# Nanobody variants against a FecR protein domain-containing protein

The target is a FecR protein domain-containing protein from the Parcubacteria group.

Target sequence: MKESSVIIFATTTVLNIKSELKAQQKISILPGQNVKFDDLRINFQDKKPIEFGKNSFFNFKLLAPKAEVHVGEATTLRGQILAKKIKIEKVSVLGKEEFLVKDGDSEKIVEDQGLKFIVNEIIILFAEEATSIDVQNTVFPFGGSIIGIIPQPKIYKIEVQTTTVSELNNIIFQLRNSGNPLIIAVTQNFVE

Starting nanobody, numbered sequentially along the chain: QVQLQESGGGVVGPGGSLRLACAFSGRTSSIFVVAWFRQTPGEERDFVAAIDLSDGFTSYGDFVEGRFTITRDNAKNTVNLQMNFLKPEDTADYYCAAVAKDEGGIAELYWGQGTQVTVSS

Structure prediction before any mutation:
């Protein structure tokens, strides 16, 4: 087995990162024995994507409200993450509780019948037994990717490739009528 | 904040009917999905029925088999669950839940307190 790199913070640490955050593959970044994950905080204020590489393990608090977070294959990302979007490669693991994604692609807001929504996003409420693999398999045929999770219950925000209300509503119709017992509800990502 | 209150539970014989209601208060305009779940002690909650408040689309758990109907009453800020042909296995606590946006635009699920349905043979 090849060696992995492990970085351990022994004390409370706050990193303010202005331009780029990338972690290569096979890296672990962990709080030390007497440090909790929320005492290791990374503040990222740029719009550049944050890259977490393959086969890695990260346990910290990340605040990146303007950036997409890309999580490489077979990587565990625990702790708290606030991001614009979280894109997950196959078999990645997310901690269950504090993954908040801000709504905010205002360039894609459309209006139909007095309701405003993001033209390329859907919200799906899944049954409690659904796994992240179930969700990925459900949305993949429509070009969908998970960009947000609220884990209790399993509310998923899905990005699709639609550019019109008709295209989006067709995907919603197909999901609603798929016969998949894990889907409780499918709707647009409504905005103010 | 969204507040939910269930009513209409009770005791009924097999084959009987009950009508549950879920009343909303608070930031009710932020609600876009309402669902009913049920739970027996020691088990996870089972999905019963959901309605999308934007277009009225409904969905049901497989065990419902056409026996239950979810409807909305916009004037009263309620969603009702009509339960017909009740079986002993329908005995459970029934909860309504609402998917709504909080003030920050994040979807959350809000729960009611539950209402007991008992179908005795």
């Amino acid at each position: 087995m090849k060696e992995s790199s492990v970085i351990i913070f022994a004390t409370t640490t706050v990193l303010n990162i202005k331009s780029e955050l990338k972690a290569q593959q096979k890296i672990s970044i962990l709080p030390g024995q007497n440090v909790k994950f929320d005492d290791l905080r990374i503040n990222f204020q740029d719009k550049k994507p944050i890259e977490f590489g393959k086969n890695s393990f990260f346990n910290f608090k990340l605040l990146a409200p303007k950036a997409e977070v890309h999580v490489g294959e077979a990587t565990t990302l625990r702790g708290q993450i606030l991001a614009k979007k979280i894109k997950i490669e196959k078999v990645s693991v997310l901690g269950k509780e504090e993954f908040l994604v801000k709504d905010g692609d205002s360039e894609k807001i459309v209006e139909d019948q007095g309701l405003k929504f993001i033209v390329n996003e859907i919200i799906i409420l899944f049954a409690e037994e659904a796994t992240s693999i179930d969700v990925q398999n459900t949305v993949f045929p429509f070009g969908g990717s998970i960009i947000g999770i609220i884990p209790q219950p399993k509310i998923y925000k899905i990005e699709v490739q639609t550019t019109t209300v008709s295209e989006l509503n067709n995907i919603i119709f197909q999901l609603r009528n798929s016969g998949n017992p894990l889907i409780i509800a499918v709707t647009q990502n409504f905005v103010e | 904040q969204v507040q939910l209150q269930e009513s209409g539970g009770g005791v009924v014989g097999p084959g009987g009917s009950l009508r549950l209601a879920c009343a909303f208060s608070g930031r009710t305009s932020s609600i876009f999905v309402v669902a009913w779940f049920r739970q027996t002690p020691g088990e996870e909650r089972d999905f019963v029925a959901a309605i999308d408040l934007s277009d009225g689309f409904t969905s049901y758990g497989d065990f419902v088999e056409g026996r239950f109907t979810i409807t909305r009453d916009n004037a009263k800020n309620t969603v009702n669950l009509q339960m017909n042909f009740l079986k002993p296995e329908d005995t459970a606590d029934y909860y309504c839940a609402a998917v709504a946006k909080d003030e920050g635009g994040i979807a959350e699920l809000y729960w009611g307190q539950g209402t007991q349905v008992t179908v005795s043979s």

All structures and changes in binding here are computed predictions, not measurements.

## 1. Ala107 to Leu

With Ala107 to Leu in CDR3, the binder's predicted hold on the target tightens. Alanine only grazes the target's Ile150 and Ile155, whereas leucine reaches its Ile123, and the binder's Val99 now meets Ile155. The longer side chain probably fills a hydrophobic gap. This becomes the best design so far.

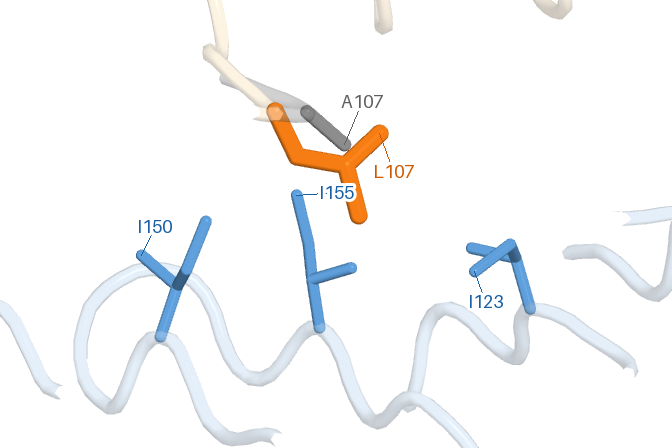
Ala107 to Leu near Ile123, Ile150 and Ile155, with the old side chain gray, the new one orange and target residues blue. These views use one predicted model apiece and draw its polar contacts as dashes; a bond that most other predictions lack is treated as absent in the text.

## 2. Phe32 to Glu and Leu107 to Glu

Per the model, binding falls steeply after Phe32 to Glu in CDR1 and Leu107 to Glu. The phenylalanine lay against the target's Thr187 and Phe190, the leucine against its Ile123; now no reliable binding mode emerges. Burying carboxylates on largely nonpolar surface is probably costly, though either replacement could be responsible. Neither is kept.

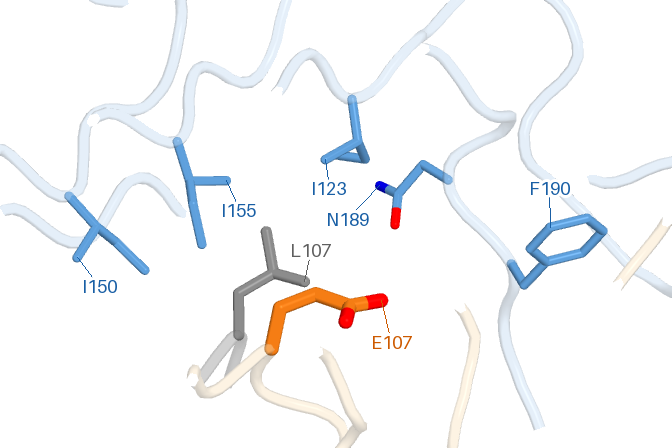
Leu107 to Glu, laid onto the earlier design's pose, near the target's Ile123, Ile150 and Ile155.

## 3. Ser30 to Gly and Phe57 to Leu

I'd call Ser30 to Gly in CDR1 with Phe57 to Leu in CDR2 a heavy loser for predicted binding. Ser30 has no lasting target contact, but Phe57 rests against the target's Arg176, and the variant cannot be placed with confidence. Leucine lacks the aromatic face that suits an arginine, while glycine may loosen CDR1. Both are dropped.

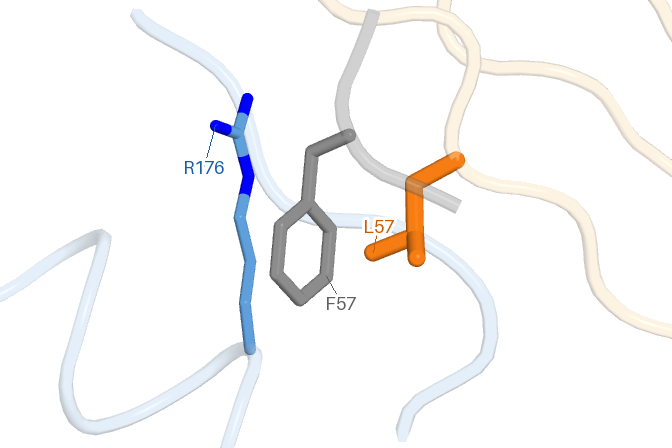
Phe57 to Leu beside the target's Arg176.

## 4. Ser54 to Asp and Lys101 to Gly

On this prediction, Ser54 to Asp in CDR2 and Lys101 to Gly in CDR3 would make binding far weaker. Ser54 touches the target's Phe190, and Lys101 hydrogen-bonds to its Asn189 and the Phe190 backbone. The variant's position on the target is uncertain. Removing that polar anchor while putting charge beside a ring plausibly explains the loss, and the pair is discarded.

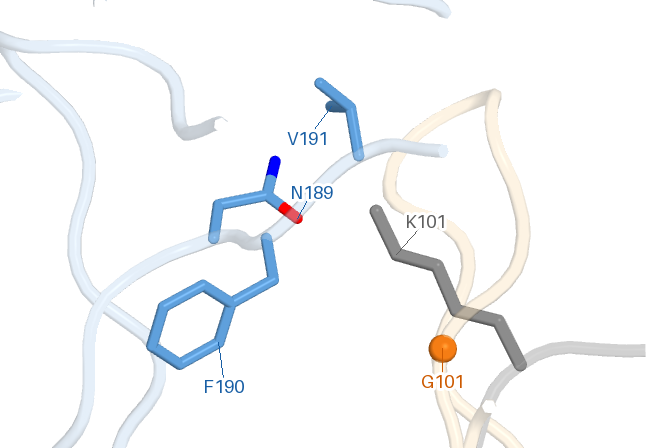
Lys101 to Gly, laid onto the earlier design's pose, near the target's Asn189, Phe190 and Val191.

## 5. Leu109 to Phe

With Leu109 to Phe in CDR3, the modelled hold is essentially unchanged. The ring keeps leucine's contacts with the target's Pro153 and Ile155 and extends to its Leu125. There is evidently room, but the added contact brings no clear benefit, so Leu109 stays.

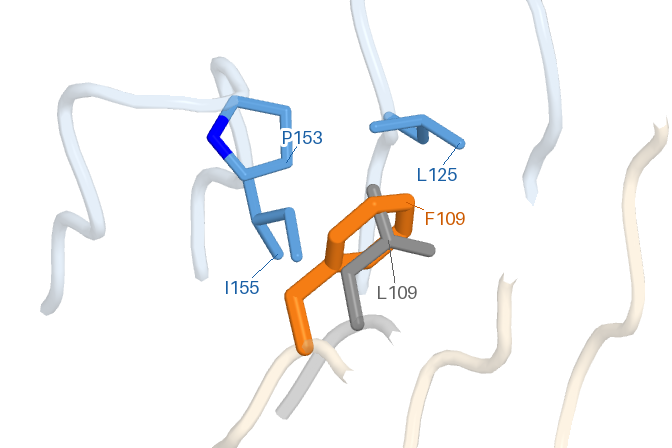
Leu109 to Phe among the target's Leu125, Pro153 and Ile155.

## 6. Ser54 to Gly and Leu107 to Ile

After Ser54 to Gly and Leu107 to Ile, the model has binding moving downward from the best design so far. Glycine gives up the contact with the target's Phe190, while isoleucine keeps the target's Ile123 and adds Ile150 and Ile155. Touching more residues need not mean fitting better: the lost serine or isoleucine's different branching could be at fault. Neither is retained.

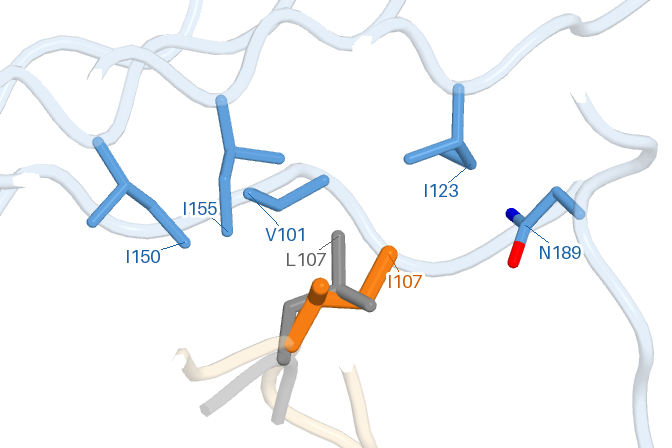
Leu107 to Ile beside the target's Ile123, Ile150 and Ile155.

## 7. Ile106 to Glu

I'd call Ile106 to Glu in CDR3 a loser for computed binding. Isoleucine leans on the target's Leu100; glutamate loses that contact and sits near the target's Glu98. Repulsion between the carboxylates is a likely cost in this arrangement. Ile106 stays.

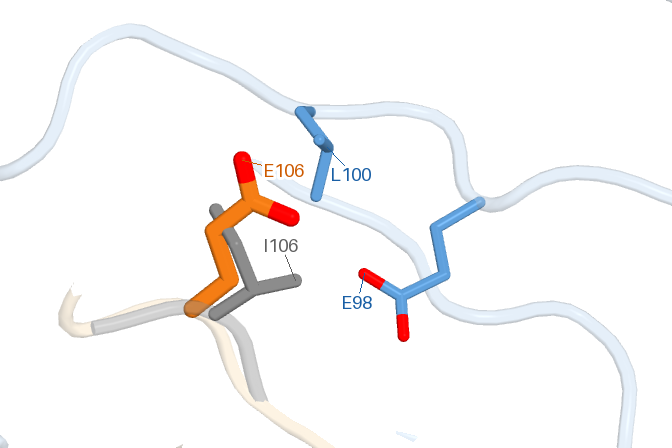
Ile106 to Glu near the target's Glu98 and Leu100.

## 8. Val99 to Leu and Leu109 to Phe

On this prediction, Val99 to Leu in CDR3 with Leu109 to Phe would make binding stronger. Leu99 meets the target's Ile155, as valine did, and Phe109 again adds its Leu125 to Pro153 and Ile155. Since Phe109 alone was neutral, I infer that Leu99 fills the patch better, by itself or together with the ring. Both enter the best design so far.

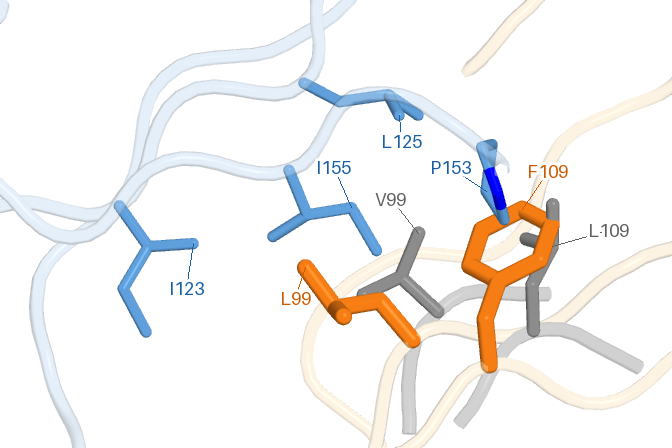
Val99 to Leu and Leu109 to Phe against the target's Ile123, Leu125, Pro153 and Ile155.

## 9. Phe32 to Trp and Gly105 to Tyr

With Phe32 to Trp and, in CDR3, Gly105 to Tyr, the predicted hold loosens sharply. Tryptophan keeps the target's Phe190 but trades Thr187 for Asn189. Tyr105 forms a backbone-to-backbone hydrogen bond with the target's Asp103, which glycine only brushed.

Elsewhere, the binder's Ile106 and Trp111 gain the target's Leu82 and Pro153, respectively, while its Arg27 loses a salt bridge to the target's Glu192 and its Val33 leaves Ala185. The added bulk seems to shift the whole binder, and both replacements are dropped.

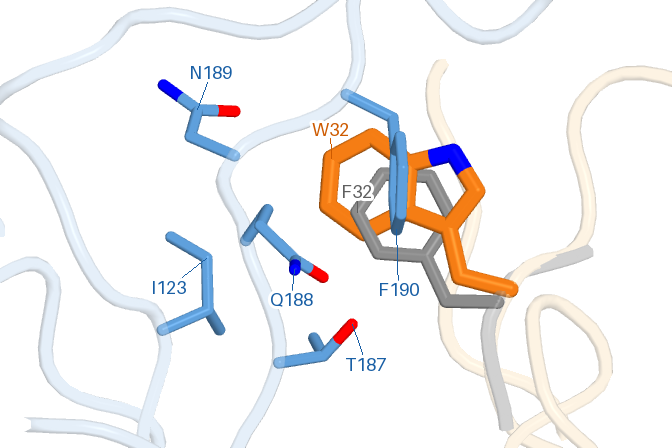
Phe32 to Trp near the target's Thr187, Asn189 and Phe190.

## 10. Phe57 to Met and Leu107 to Asn

Per the model, binding declines after Phe57 to Met and Leu107 to Asn. Methionine still lies along the target's Arg176, but asparagine exchanges the target's Ile123 and Ile150 for a hydrogen bond to Asn189. The binder's Phe37 gains the target's Pro153, while its Val33 and Phe109 lose Ala185 and Leu125. The hydrogen bond probably cannot repay the lost hydrophobic burial, though methionine may contribute. Neither is kept.

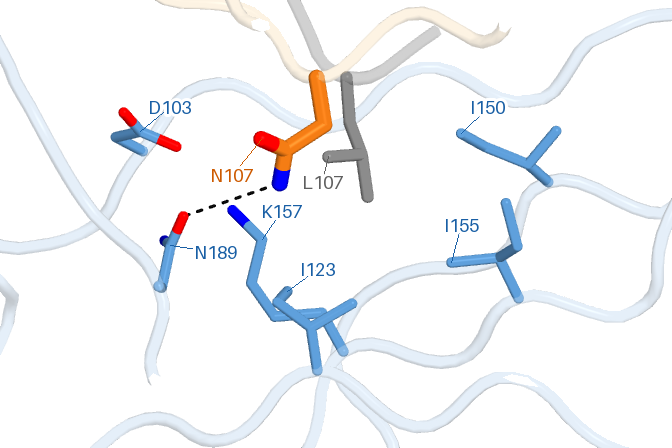
Leu107 to Asn among the target's Ile123, Ile150 and Asn189.

## 11. Ile106 to Glu

I'd call Ile106 to Glu, now alongside Leu99 and Phe109, neutral for predicted binding. This time glutamate preserves isoleucine's contact with the target's Leu100 and also lies against its Lys102, with no close approach to Glu98. The cost of this charge apparently depends on where it settles. The best design so far keeps Ile106.

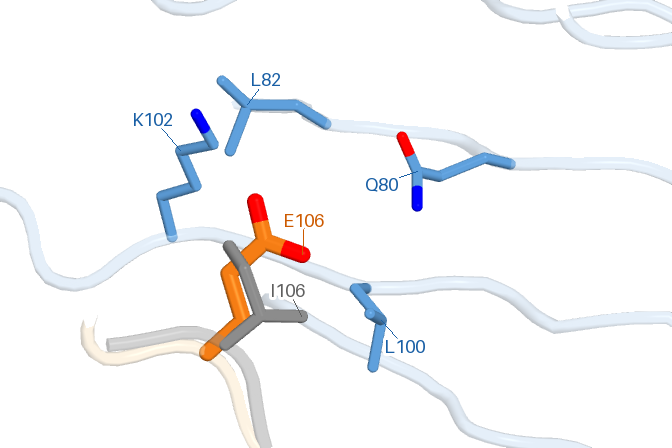
Ile106 to Glu near the target's Leu100 and Lys102.

## 12. Lys101 to Tyr and Ile106 to His

On this prediction, Lys101 to Tyr and Ile106 to His would make binding much weaker. Tyrosine still hydrogen-bonds to the target's Asn189 and rests against its Lys102 and Phe190, but lysine's salt bridge to Asp103 and hydrogen bond to the Phe190 backbone disappear. Histidine stays on the target's Leu100. I suspect the missing amine, although the replacements are not separated. Both are discarded.

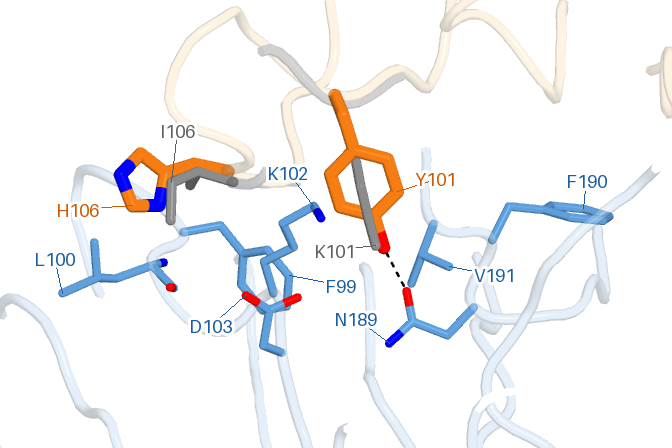
Lys101 to Tyr and Ile106 to His near the target's Leu100, Lys102, Asp103, Asn189 and Phe190.

## 13. Phe57 to Leu and Leu99 to Glu

With Phe57 to Leu and Leu99 to Glu, the computed hold slackens drastically. Phe57 covered the target's Arg176 and Leu99 its Ile155, and without them no dependable placement is found. Both variants carrying Leu57 behave this way, but a carboxylate in the hydrophobic patch could be damaging enough alone. Neither goes forward.

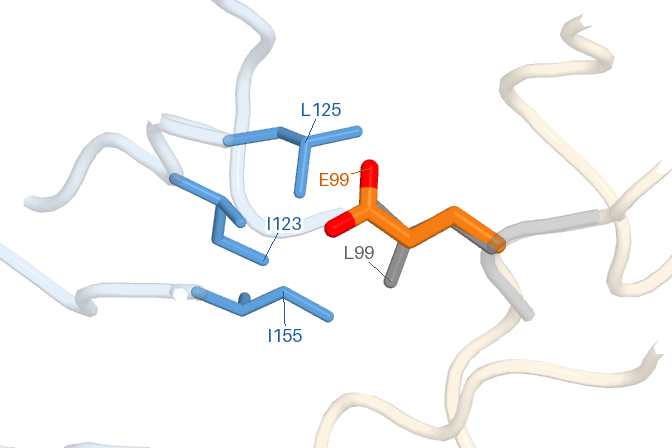
Leu99 to Glu, laid onto the earlier design's pose, near the target's Ile123, Leu125 and Ile155.

## 14. Arg27 to Lys and Asp55 to Leu

The model has binding dropping far below the best design so far after Arg27 to Lys in CDR1 and Asp55 to Leu in CDR2. Lysine preserves the salt bridge to the target's Glu192, whereas leucine hardly reaches the target's Arg176, with which aspartate formed a salt bridge. That lost charge pair is the likelier cause. Both are dropped.

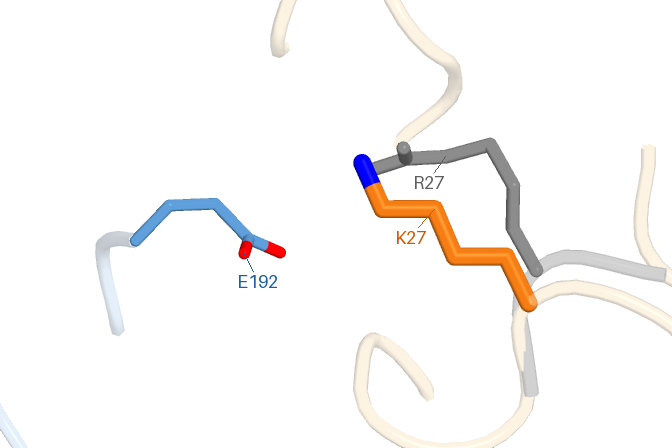
Arg27 to Lys beside the target's Glu192.

## 15. Ile106 to Glu and Glu108 to Gly

I'd call Ile106 to Glu with Glu108 to Gly, both in CDR3, a winner for predicted binding. Position 106 moves from the target's Leu100 to its Phe99, position 108 only skims its Ile150 before and after, and the binder's Phe32 gains the target's Asn189.

Glu106 alone was neutral in this background, so Gly108 appears to matter, alone or in combination. Its contacts don't explain why; it may relax the loop or remove a charge near nonpolar surface. Both are kept.

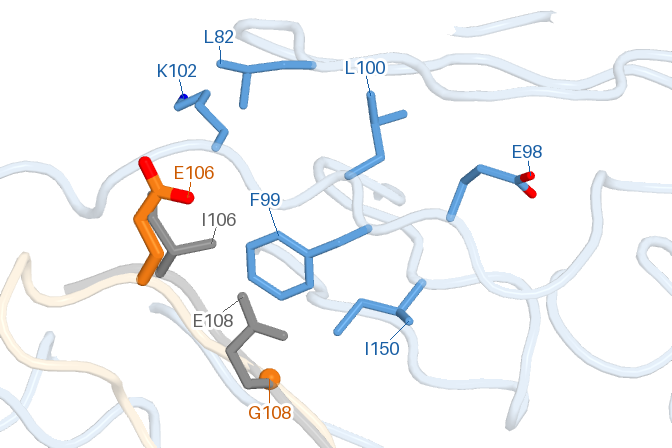
Ile106 to Glu and Glu108 to Gly near the target's Phe99, Leu100 and Ile150.

## The best design and what the target wants

Variant 15 is the best overall, with a confidently modelled interface and far better predicted binding than the start. It carries Val99 to Leu, Ile106 to Glu, Ala107 to Leu, Glu108 to Gly and Leu109 to Phe.

Final sequence: QVQLQESGGGVVGPGGSLRLACAFSGRTSSIFVVAWFRQTPGEERDFVAAIDLSDGFTSYGDFVEGRFTITRDNAKNTVNLQMNFLKPEDTADYYCAALAKDEGGELGFYWGQGTQVTVSS

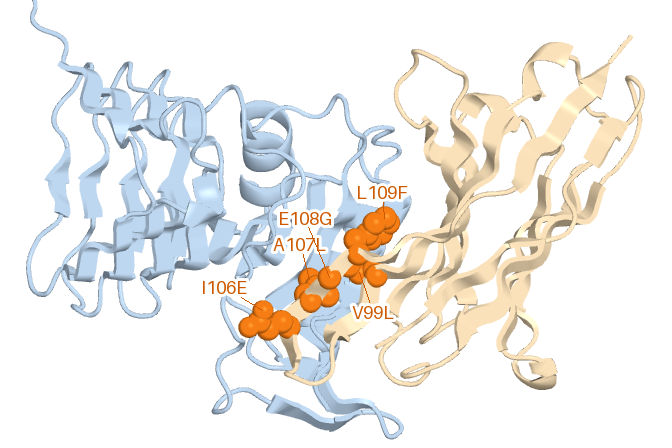
The final complex, with the target pale blue, the binder pale orange and side chains that differ from the start as orange spheres.

The predictions favor nonpolar CDR3 side chains over the target's Ile123, Leu125, Ile150, Pro153 and Ile155: leucine at binder positions 99 and 107, with phenylalanine fitting at 109. Position 106 accepts isoleucine or, depending on context, glutamate, which does best alongside Gly108.

They also favor keeping the binder's Asp52, Asp55 and Phe57 around the target's Arg176, offering negative charge and an aromatic face. Along the target's Thr187 to Phe190 stretch, they favor the binder's Phe32 ring, small Ser54 and hydrogen-bonding Lys101. The binder's Val33, Phe37, Phe47 and Ser59 engage the target's Ile184 and Ala185, though none was varied.

The things to avoid, inferred mostly from paired replacements, are charged or polar groups at binder positions 99 and 107, charge or extra bulk at 32, loss of Asp55, Phe57 or Lys101, and a carboxylate left beside the target's Glu98.